Mutating a nanobody against ribosomal protein uL30

The target is large ribosomal subunit protein uL30 from Halobacterium salinarum: MQALVQVRGPVDMSRDIQDTLEMLNIHSVNHCALVPETDTYSGMVAKVNDYVAFGEPSEAVLTDLIESRGEPASGAGDVDDAWVAEHTEYDDVADLAGALLAEETTLSDAGLAPVIRLHPPRGGHDGIKTPASDGGQLGKHTTEEIDHLLTDMR

The starting nanobody, numbered sequentially along its chain: DVQLVESGGGLVQPGGSLRLSCAASGFTDDDFPEGWFRQAPGKEREFIGAIFWSDGDEWYAYSEKGRFTISRDNSKNTLYLQMNSLRPEDTAVYYCAALAPNPEFDYWKLYWGQGTLVTVSS

Folding the sequences together gives this model.
């Protein structure tokens, strides 16, 4: 499972790319979707690679992200250990995060909003027109790199 | 050849309901999202919602949450849009879309139907 974060805004973005992001369930800059690690998703993500950061987060970082930014699909209340135990088949947020990473469930199937709305990154982004491999913020991230980004956007 | 064909548009009164259909054919994979967009006169095309074929997960633009429902009949290869509590501002051409691999080339493309007109007027 990979976190997919839109890091560039719509300025100078073609309509085709904007529509593609909508079809990937990403509706705004700083939105984070959780996507499966399949050849299909790799192909779709490649189309929008110049506008997103993606990578597999650690369970600890995903747990913290869900606790700080996760929302019930109903829109009411906060997602914490008590909420997860009451509304899902999981015991706590860490258990839910582990299941999401294993692709045993999705945010939607667990009753959460399917997109996580992140805070703008504290300290700003690395270069938003340069891939992570060259010191920027675009494209594939290692677990350490995506964990750092998500922690700054928590 | 890949085709998306919308149907079910027409004239409806405010507060009414309408169900749109999109027949899909020619796709070589079944593991990709399909969705609905609309374009009101003089406006840019806007997203309504989408569904993923393989798991049935669905998502919507925030502005349409609660009035519109997307569903799919995989046995008929048909995508639906159920629209309830229609308002005059819902008047638009409604387009079906699919984000899928191009069968001739190794890249992903948004495929579009021709659109179906929905007019909401007393």
């Amino acid at each position: 499972m990979q976190a997919l974060v839109q890091v560039r805004g719509p300025v100078d973005m073609s309509r085709d790319i904007q529509d593609t992001l909508e079809m990937l369930n990403i509706h705004s800059v700083n939105h984070c979707a959780l996507v499966p690690e399949t050849d299909t998703y790799s192909g779709m993500v490649a189309k929008v690679n110049d506008y997103v950061a993606f990578g597999e987060p650690s369970e600890a970082v995903l747990t913290d992200l869900i606790e700080s930014r996760g929302e019930p699909a109903s829109g009411a209340g906060d997602v914490d250990d008590a909420w997860v135990a009451e509304h899902t088949e999981y015991d706590d947020v860490a258990d839910l995060a582990g299941a999401l990473l294993a692709e045993e469930t999705t945010l939607s199937d667990a009753g959460l909003a399917p997109v996580i709305r992140l805070h703008p990154p504290r300290g700003g982004h690395d270069g938003i027109k340069t891939p992570a491999s060259d010191g920027g913020q675009l494209g594939k991230h290692t677990t350490e790199e995506i964990d750092h980004l998500l922690t700054d956007m928590r | 050849d890949v085709q998306l064909v919308e149907s079910g548009g027409g004239l409806v009164q405010p507060g009414g309901s309408l169900r749109l259909s999109c027949a899909a054919s020619g796709f070589t994979d079944d593991d990709f999202p399909e969705g609905w967009f609309r374009q009101a006169p003089g406006k840019e095309r806007e997203f309504i919602g989408a569904i993923f074929w393989s798991d049935g997960d669905e998502w919507y633009a925030y502005s349409e949450k609660g009035r519109f429902t997307i569903s799919r009949d995989n046995s008929k290869n048909t995508l639906y849009l159920q629209m309830n509590s229609l308002r005059p501002e819902d008047t638009a051409v409604y387009y079906c879309a699919a984000l899928a691999p191009n069968p001739e080339f190794d890249y992903w493309k948004l495929y579009w139907g021709q659109g179906t007109l929905v007019t909401v007027s007393s």

All structures and outcomes here are computed predictions, plausible but not verified by experiment.

1. Q: Binder D57 sits near the like charge of target D109, and binder W108 rests on target T40, G43 and M44. What does D57->E + W108->F do? A: Predicted affinity rises, and this mutant becomes the running best. E57 packs against target S108, while F108 covers the same patch as the tryptophan. Less repulsion or a better-fitting ring could be responsible.

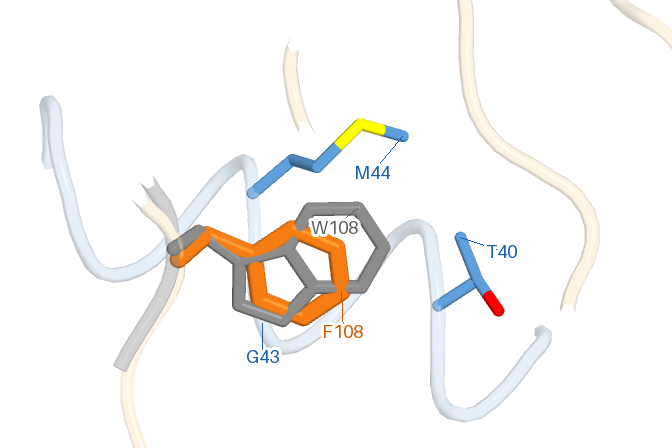
W108->F beside target T40, G43 and M44, with the old side chain gray, the new one orange and target residues blue. In every panel, a dashed line is a polar contact in that particular model; the description keeps to bonds found in a majority of the models.

2. Q: Binder E34 only grazes target M23. What comes of E34->M? A: The mutation is predicted to be harmless but brings no gain, so it is not kept. Methionine also just brushes M23, probably too lightly for its hydrophobicity to count.

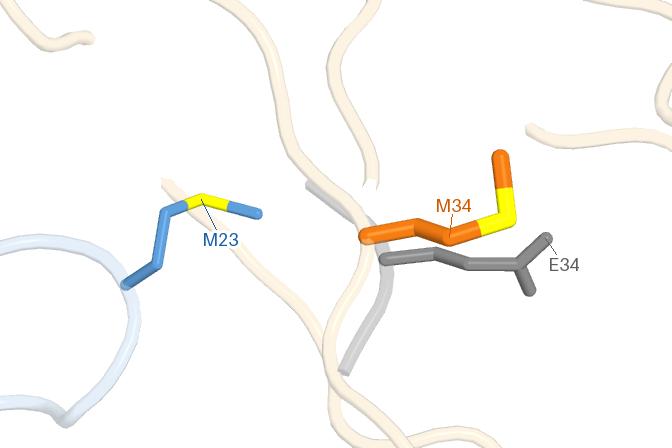
E34->M beside target M23.

3. Q: Binder F108 lies on target T40, G43 and M44. Does adding a hydroxyl with F108->Y matter? A: Predicted affinity hardly moves, and F108 stays. Tyrosine covers the same residues, suggesting that the ring does the work.

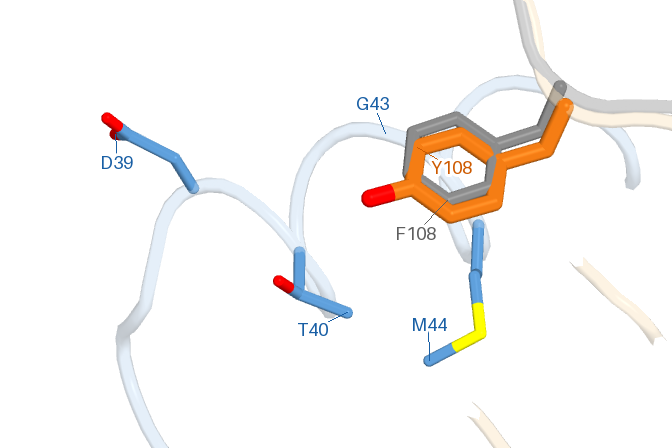
F108->Y with target D39, T40, G43 and M44.

4. Q: On that same helical patch of the target, how does F108->D fare? A: It is predicted to be harmful and is dropped. D108 packs against target G43 and M44 and hydrogen-bonds to their backbone, but no longer covers T40. Those bonds apparently do not repay the cost of trading a broad ring for a charge that prefers water.

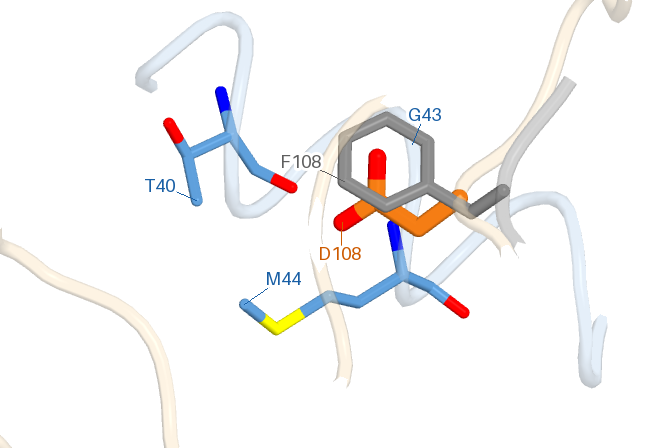
F108->D with target T40, G43 and M44.

5. Q: Binder W53, in CDR2, makes no lasting contact with the target. What follows from W53->I? A: Predicted affinity rises slightly, giving a new running best. I53 has no stable contact either, though binder D31 regains the packing and hydrogen bond to target T40 that it had at the start. Any benefit is probably indirect.

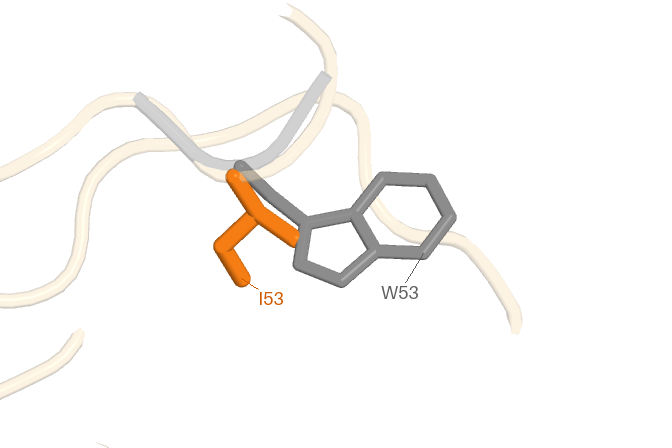
W53->I, with no target residue near enough to draw.

6. Q: Binder E57 touches target T106 and S108, and binder F108 covers target T40, G43 and M44. What about E57->Y + F108->N? A: Predicted affinity falls sharply, and the running best stands. Y57 meets target S108 and P114, while N108 forms a backbone hydrogen bond with target G43 but leaves T40. This resembles F108->D and points to the missing ring, although Y57 may share the blame.

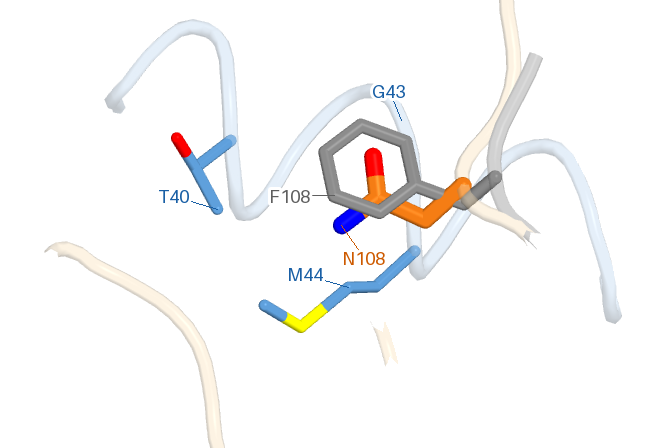
F108->N with target T40, G43 and M44.

7. Q: In the binder, P33 of CDR1 sits against target M23 and M44, and F52 of CDR2 against target Y41. How does P33->N + F52->L turn out? A: The pair is predicted to be harmful, so the running best is unchanged. N33 keeps target M44 but swaps packing on M23 for a hydrogen bond to its backbone, and L52 still touches target Y41. The new bond may not make up for the hydrophobic surface given away.

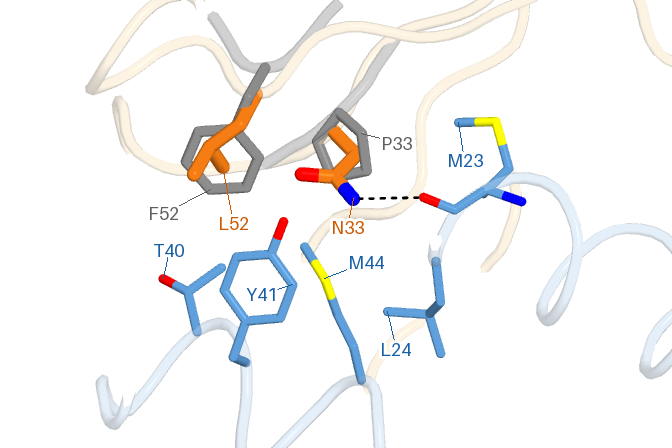
P33->N + F52->L with target M23, L24, T40, Y41 and M44.

8. Q: Binder D31 hydrogen-bonds to target T40, binder D55 has no regular partner, and binder P33 and F52 pack as just described. What does D31->E + P33->N + F52->L + D55->P do? A: This combination is predicted to be helpful, and all four mutations enter the running best. The pose shifts. E31 hydrogen-bonds to target T38 and lies along T38, T40 and Y41. N33 bonds to target Y41 as well as the M23 backbone, and the backbone of binder F32 also bonds to Y41. L52 stays on that tyrosine, while P55 makes no lasting contact. Since P33->N + F52->L alone lowers predicted affinity, context matters: the longer glutamate, the stiffer proline or both may seat CDR1 where its polar groups find partners.

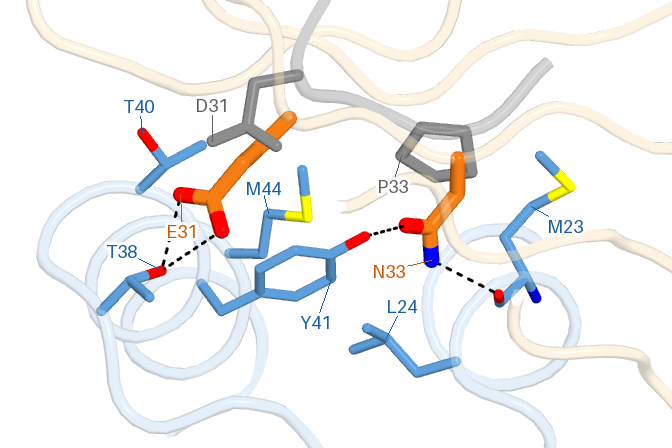
D31->E + P33->N with target M23, L24, T38, T40, Y41 and M44.

9. Q: Binder D29, E31 and N33 hydrogen-bond to target T40, T38 and Y41 respectively, while binder P101 has no settled contact. What happens with D29->F + E31->D + N33->L + P101->L? A: Predicted affinity falls steeply, and the mutant is discarded. It cannot be placed reliably on the target, so its contacts are unknown. Removing the polar side chains at 29 and 33 plausibly undoes the CDR1 network, but no single cause is isolated.

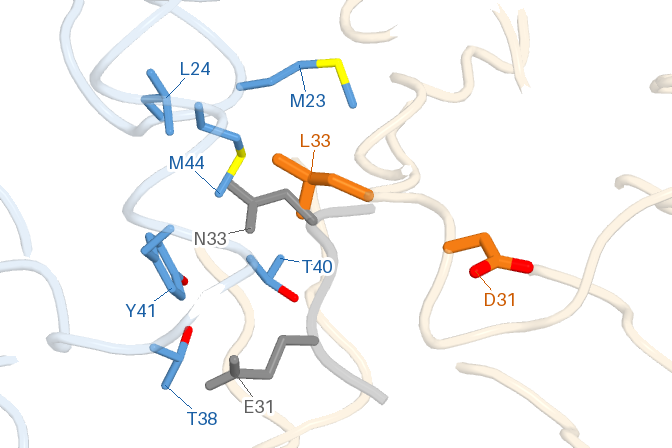
E31->D + N33->L with target M23, L24, T38, T40, Y41 and M44.

10. Q: Binder D29 bonds to target T40, and binder E34 skims target M23. Where does D29->F + E34->M lead? A: It is predicted to be very harmful and is not kept. No dependable binding pose emerges. E34->M alone is neutral in mutant 2, which casts suspicion on D29->F, although the surrounding sequence and pose have since changed.

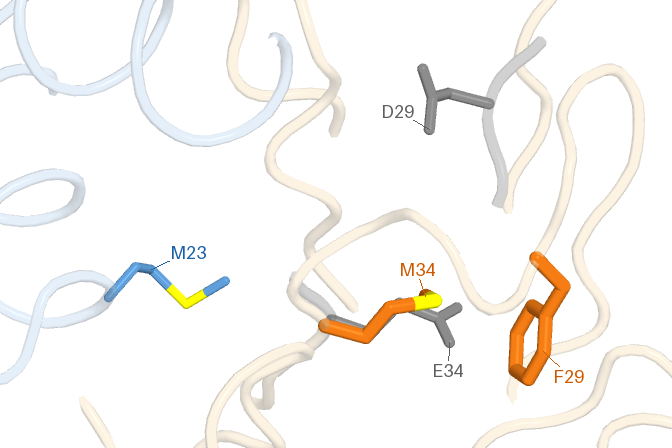
D29->F + E34->M near target M23, with the old binder laid onto the new pose.

11. Q: Binder L99, in CDR3, nestles among target T20, L24 and M44. What is the effect of L99->N? A: Predicted affinity falls a long way, so leucine stays. The mutant's position on the target is uncertain. Asparagine is close to leucine in size, so the likely problem is a polar amide facing a largely hydrophobic surface.

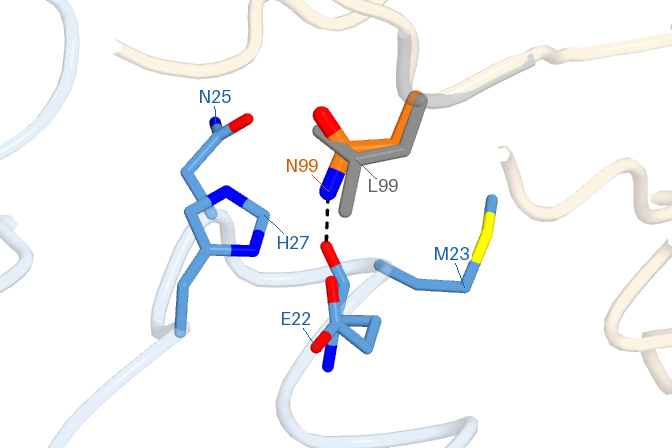
L99->N with target E22, M23, N25 and H27, the old binder superimposed on the new pose.

12. Q: Binder S54 lightly touches target P36 and Y41. What if S54->A removes its hydroxyl? A: Predicted affinity probably falls, and serine is retained. Alanine touches the same residues just as lightly, but the backbone bond from binder F32 to target Y41 disappears. Serine may help hold the neighbouring loop in place.

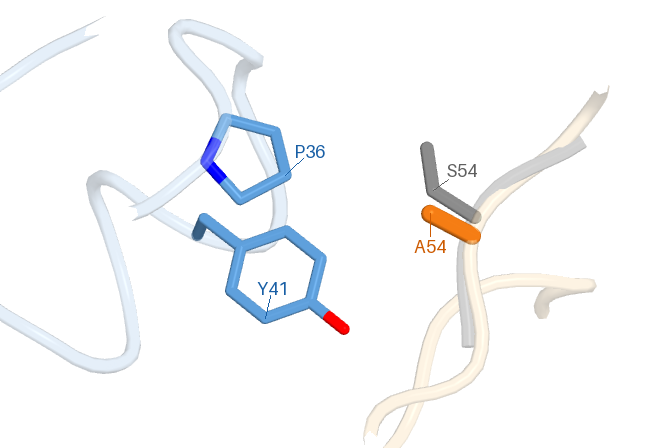
S54->A beside target P36 and Y41.

13. Q: Neither G56 nor N102 of the binder steadily touches the target. How does G56->N + N102->D compare with the running best? A: It is predicted to be harmful, with some doubt, and is set aside. N56 brushes target E103, and D102 stays free. Binder D29 and E31 lose their hydrogen bonds to target T40 and T38, so the cost may arise indirectly in CDR1.

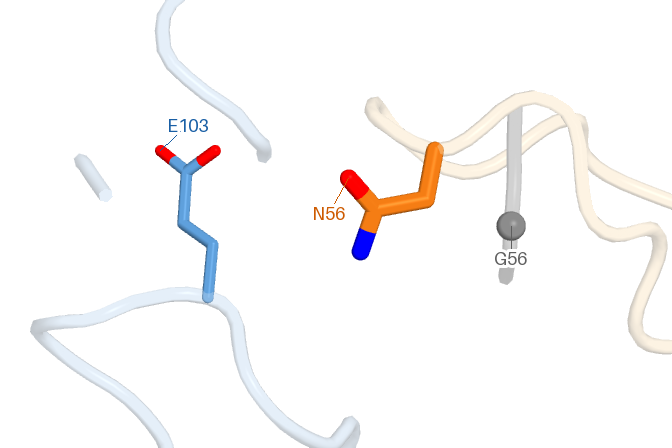
G56->N beside target E103.

14. Q: Binder D29, E31 and N33 bond to target T40, T38 and Y41, and binder F108 covers target T40, G43 and M44. What results from D29->F + E31->D + N33->T + F108->W? A: Predicted affinity is about level, and the running best stays. F29 has no lasting contact, but D31 keeps the bond to target T38, and T33 bonds to target Y41 while packing against M23. W108 lies on target T40, Y41 and M44 and bonds to the T40 backbone. D29 is thus dispensable in this setting, perhaps because position 33 remains polar and the larger ring compensates.

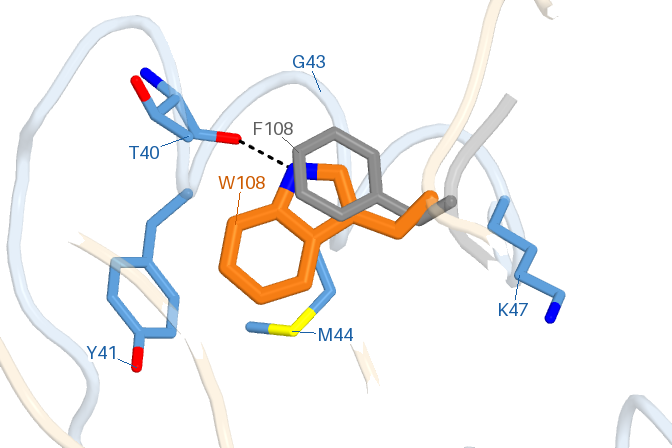
F108->W with target T40, Y41, G43, M44 and K47.

15. Q: Binder D30 and P103 both lack stable target contacts. What does D30->S + P103->E bring? A: Predicted affinity falls, and neither mutation is kept. S30 grazes target T40 and E103 finds no partner, while binder D29 and F32 lose their bonds to target T40 and Y41. A change in loop shape is a possible cause.

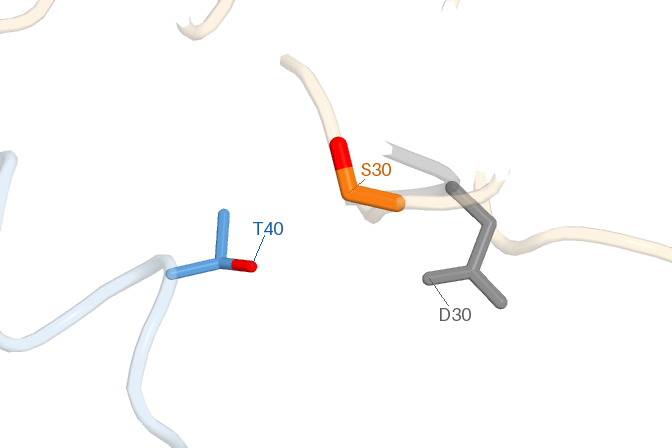
D30->S beside target T40.

16. Q: Binder E34 still makes only glancing contact with target M23. What does a ring do here, in E34->Y? A: Predicted affinity probably falls, so E34 remains. Tyrosine engages M23 no better, and binder D29 and E31 lose their bonds to target T40 and T38. Its bulk may nudge CDR1 in a way that flexible methionine does not in mutant 2.

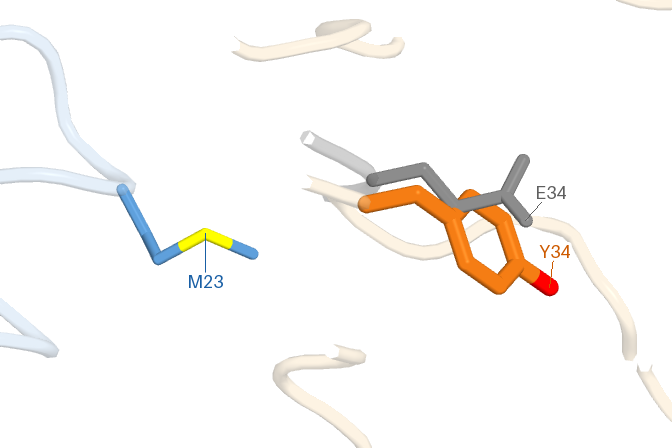
E34->Y beside target M23.

17. Q: Binder N102 and F105, in CDR3, have no persistent target partners. How does N102->D + F105->E fare? A: The pair is predicted to be harmless, without improving on the running best, and is not adopted. Neither acid engages the target, so both charges are probably accommodated by water.

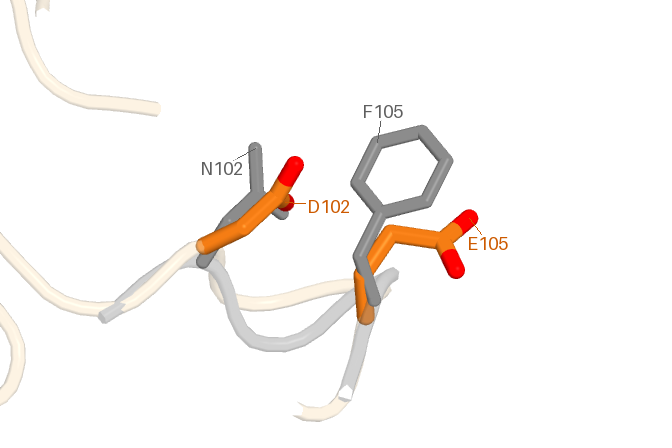
N102->D + F105->E, with no target residue near enough to draw.

18. Q: Binder A98 just reaches target M23, and binder L110 lies against target D19 and M23. What happens with A98->R + L110->D? A: The mutations are predicted to be very harmful and are rejected. The binder has no trustworthy placement. Aspartate at 110 would give up hydrophobic packing and face the like charge of target D19, while arginine at 98 may be too bulky. Either could explain the loss.

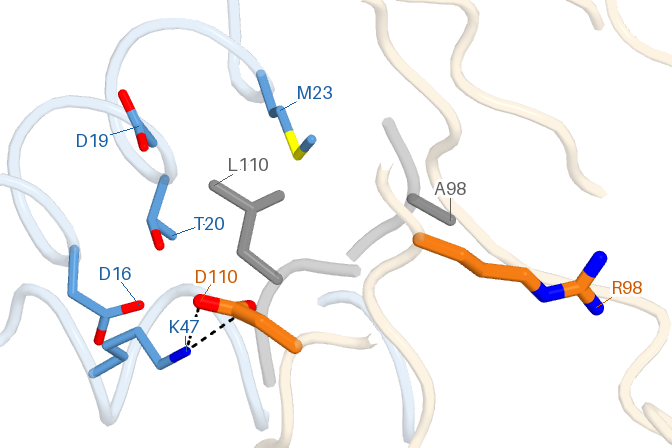
A98->R + L110->D with target D16, D19, T20, M23 and K47.

The best design overall is mutant 8: DVQLVESGGGLVQPGGSLRLSCAASGFTDDEFNEGWFRQAPGKEREFIGAILISPGEEWYAYSEKGRFTISRDNSKNTLYLQMNSLRPEDTAVYYCAALAPNPEFDYFKLYWGQGTLVTVSS

It carries D31->E + P33->N + F52->L + W53->I + D55->P + D57->E + W108->F. Its predicted affinity is far above that of the starting nanobody, and its interface is modelled with moderate confidence.

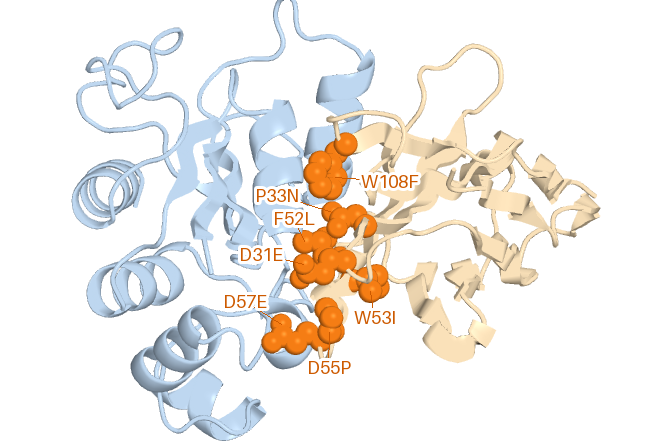
The final complex, with the target pale blue, the binder pale orange and side chains that differ from the start as orange spheres.

Against this target, the predictions favor hydrophobic cover for the helices bearing M23 and M44. That means leucine at binder position 99 and an aromatic ring at 108, where phenylalanine and tyrosine perform alike and tryptophan also appears workable. Binder L110 and the framework residues F37, F47 and W112 extend this cover across target D19, E22 and M23, and binder R45 forms a salt bridge with D19, though the framework positions are untested.

Around target T38, T40 and Y41, the predictions favor CDR1 side chains that hydrogen-bond as a group: an acid at binder position 31, asparagine or threonine at 33 given suitable neighbours, and aspartate at 29 unless other changes compensate. They argue against small polar residues at 99 or 108, and against charging 98 and 110 together. Even binder positions with little target contact call for care, since mutations there can loosen the modelled hydrogen bonds of CDR1.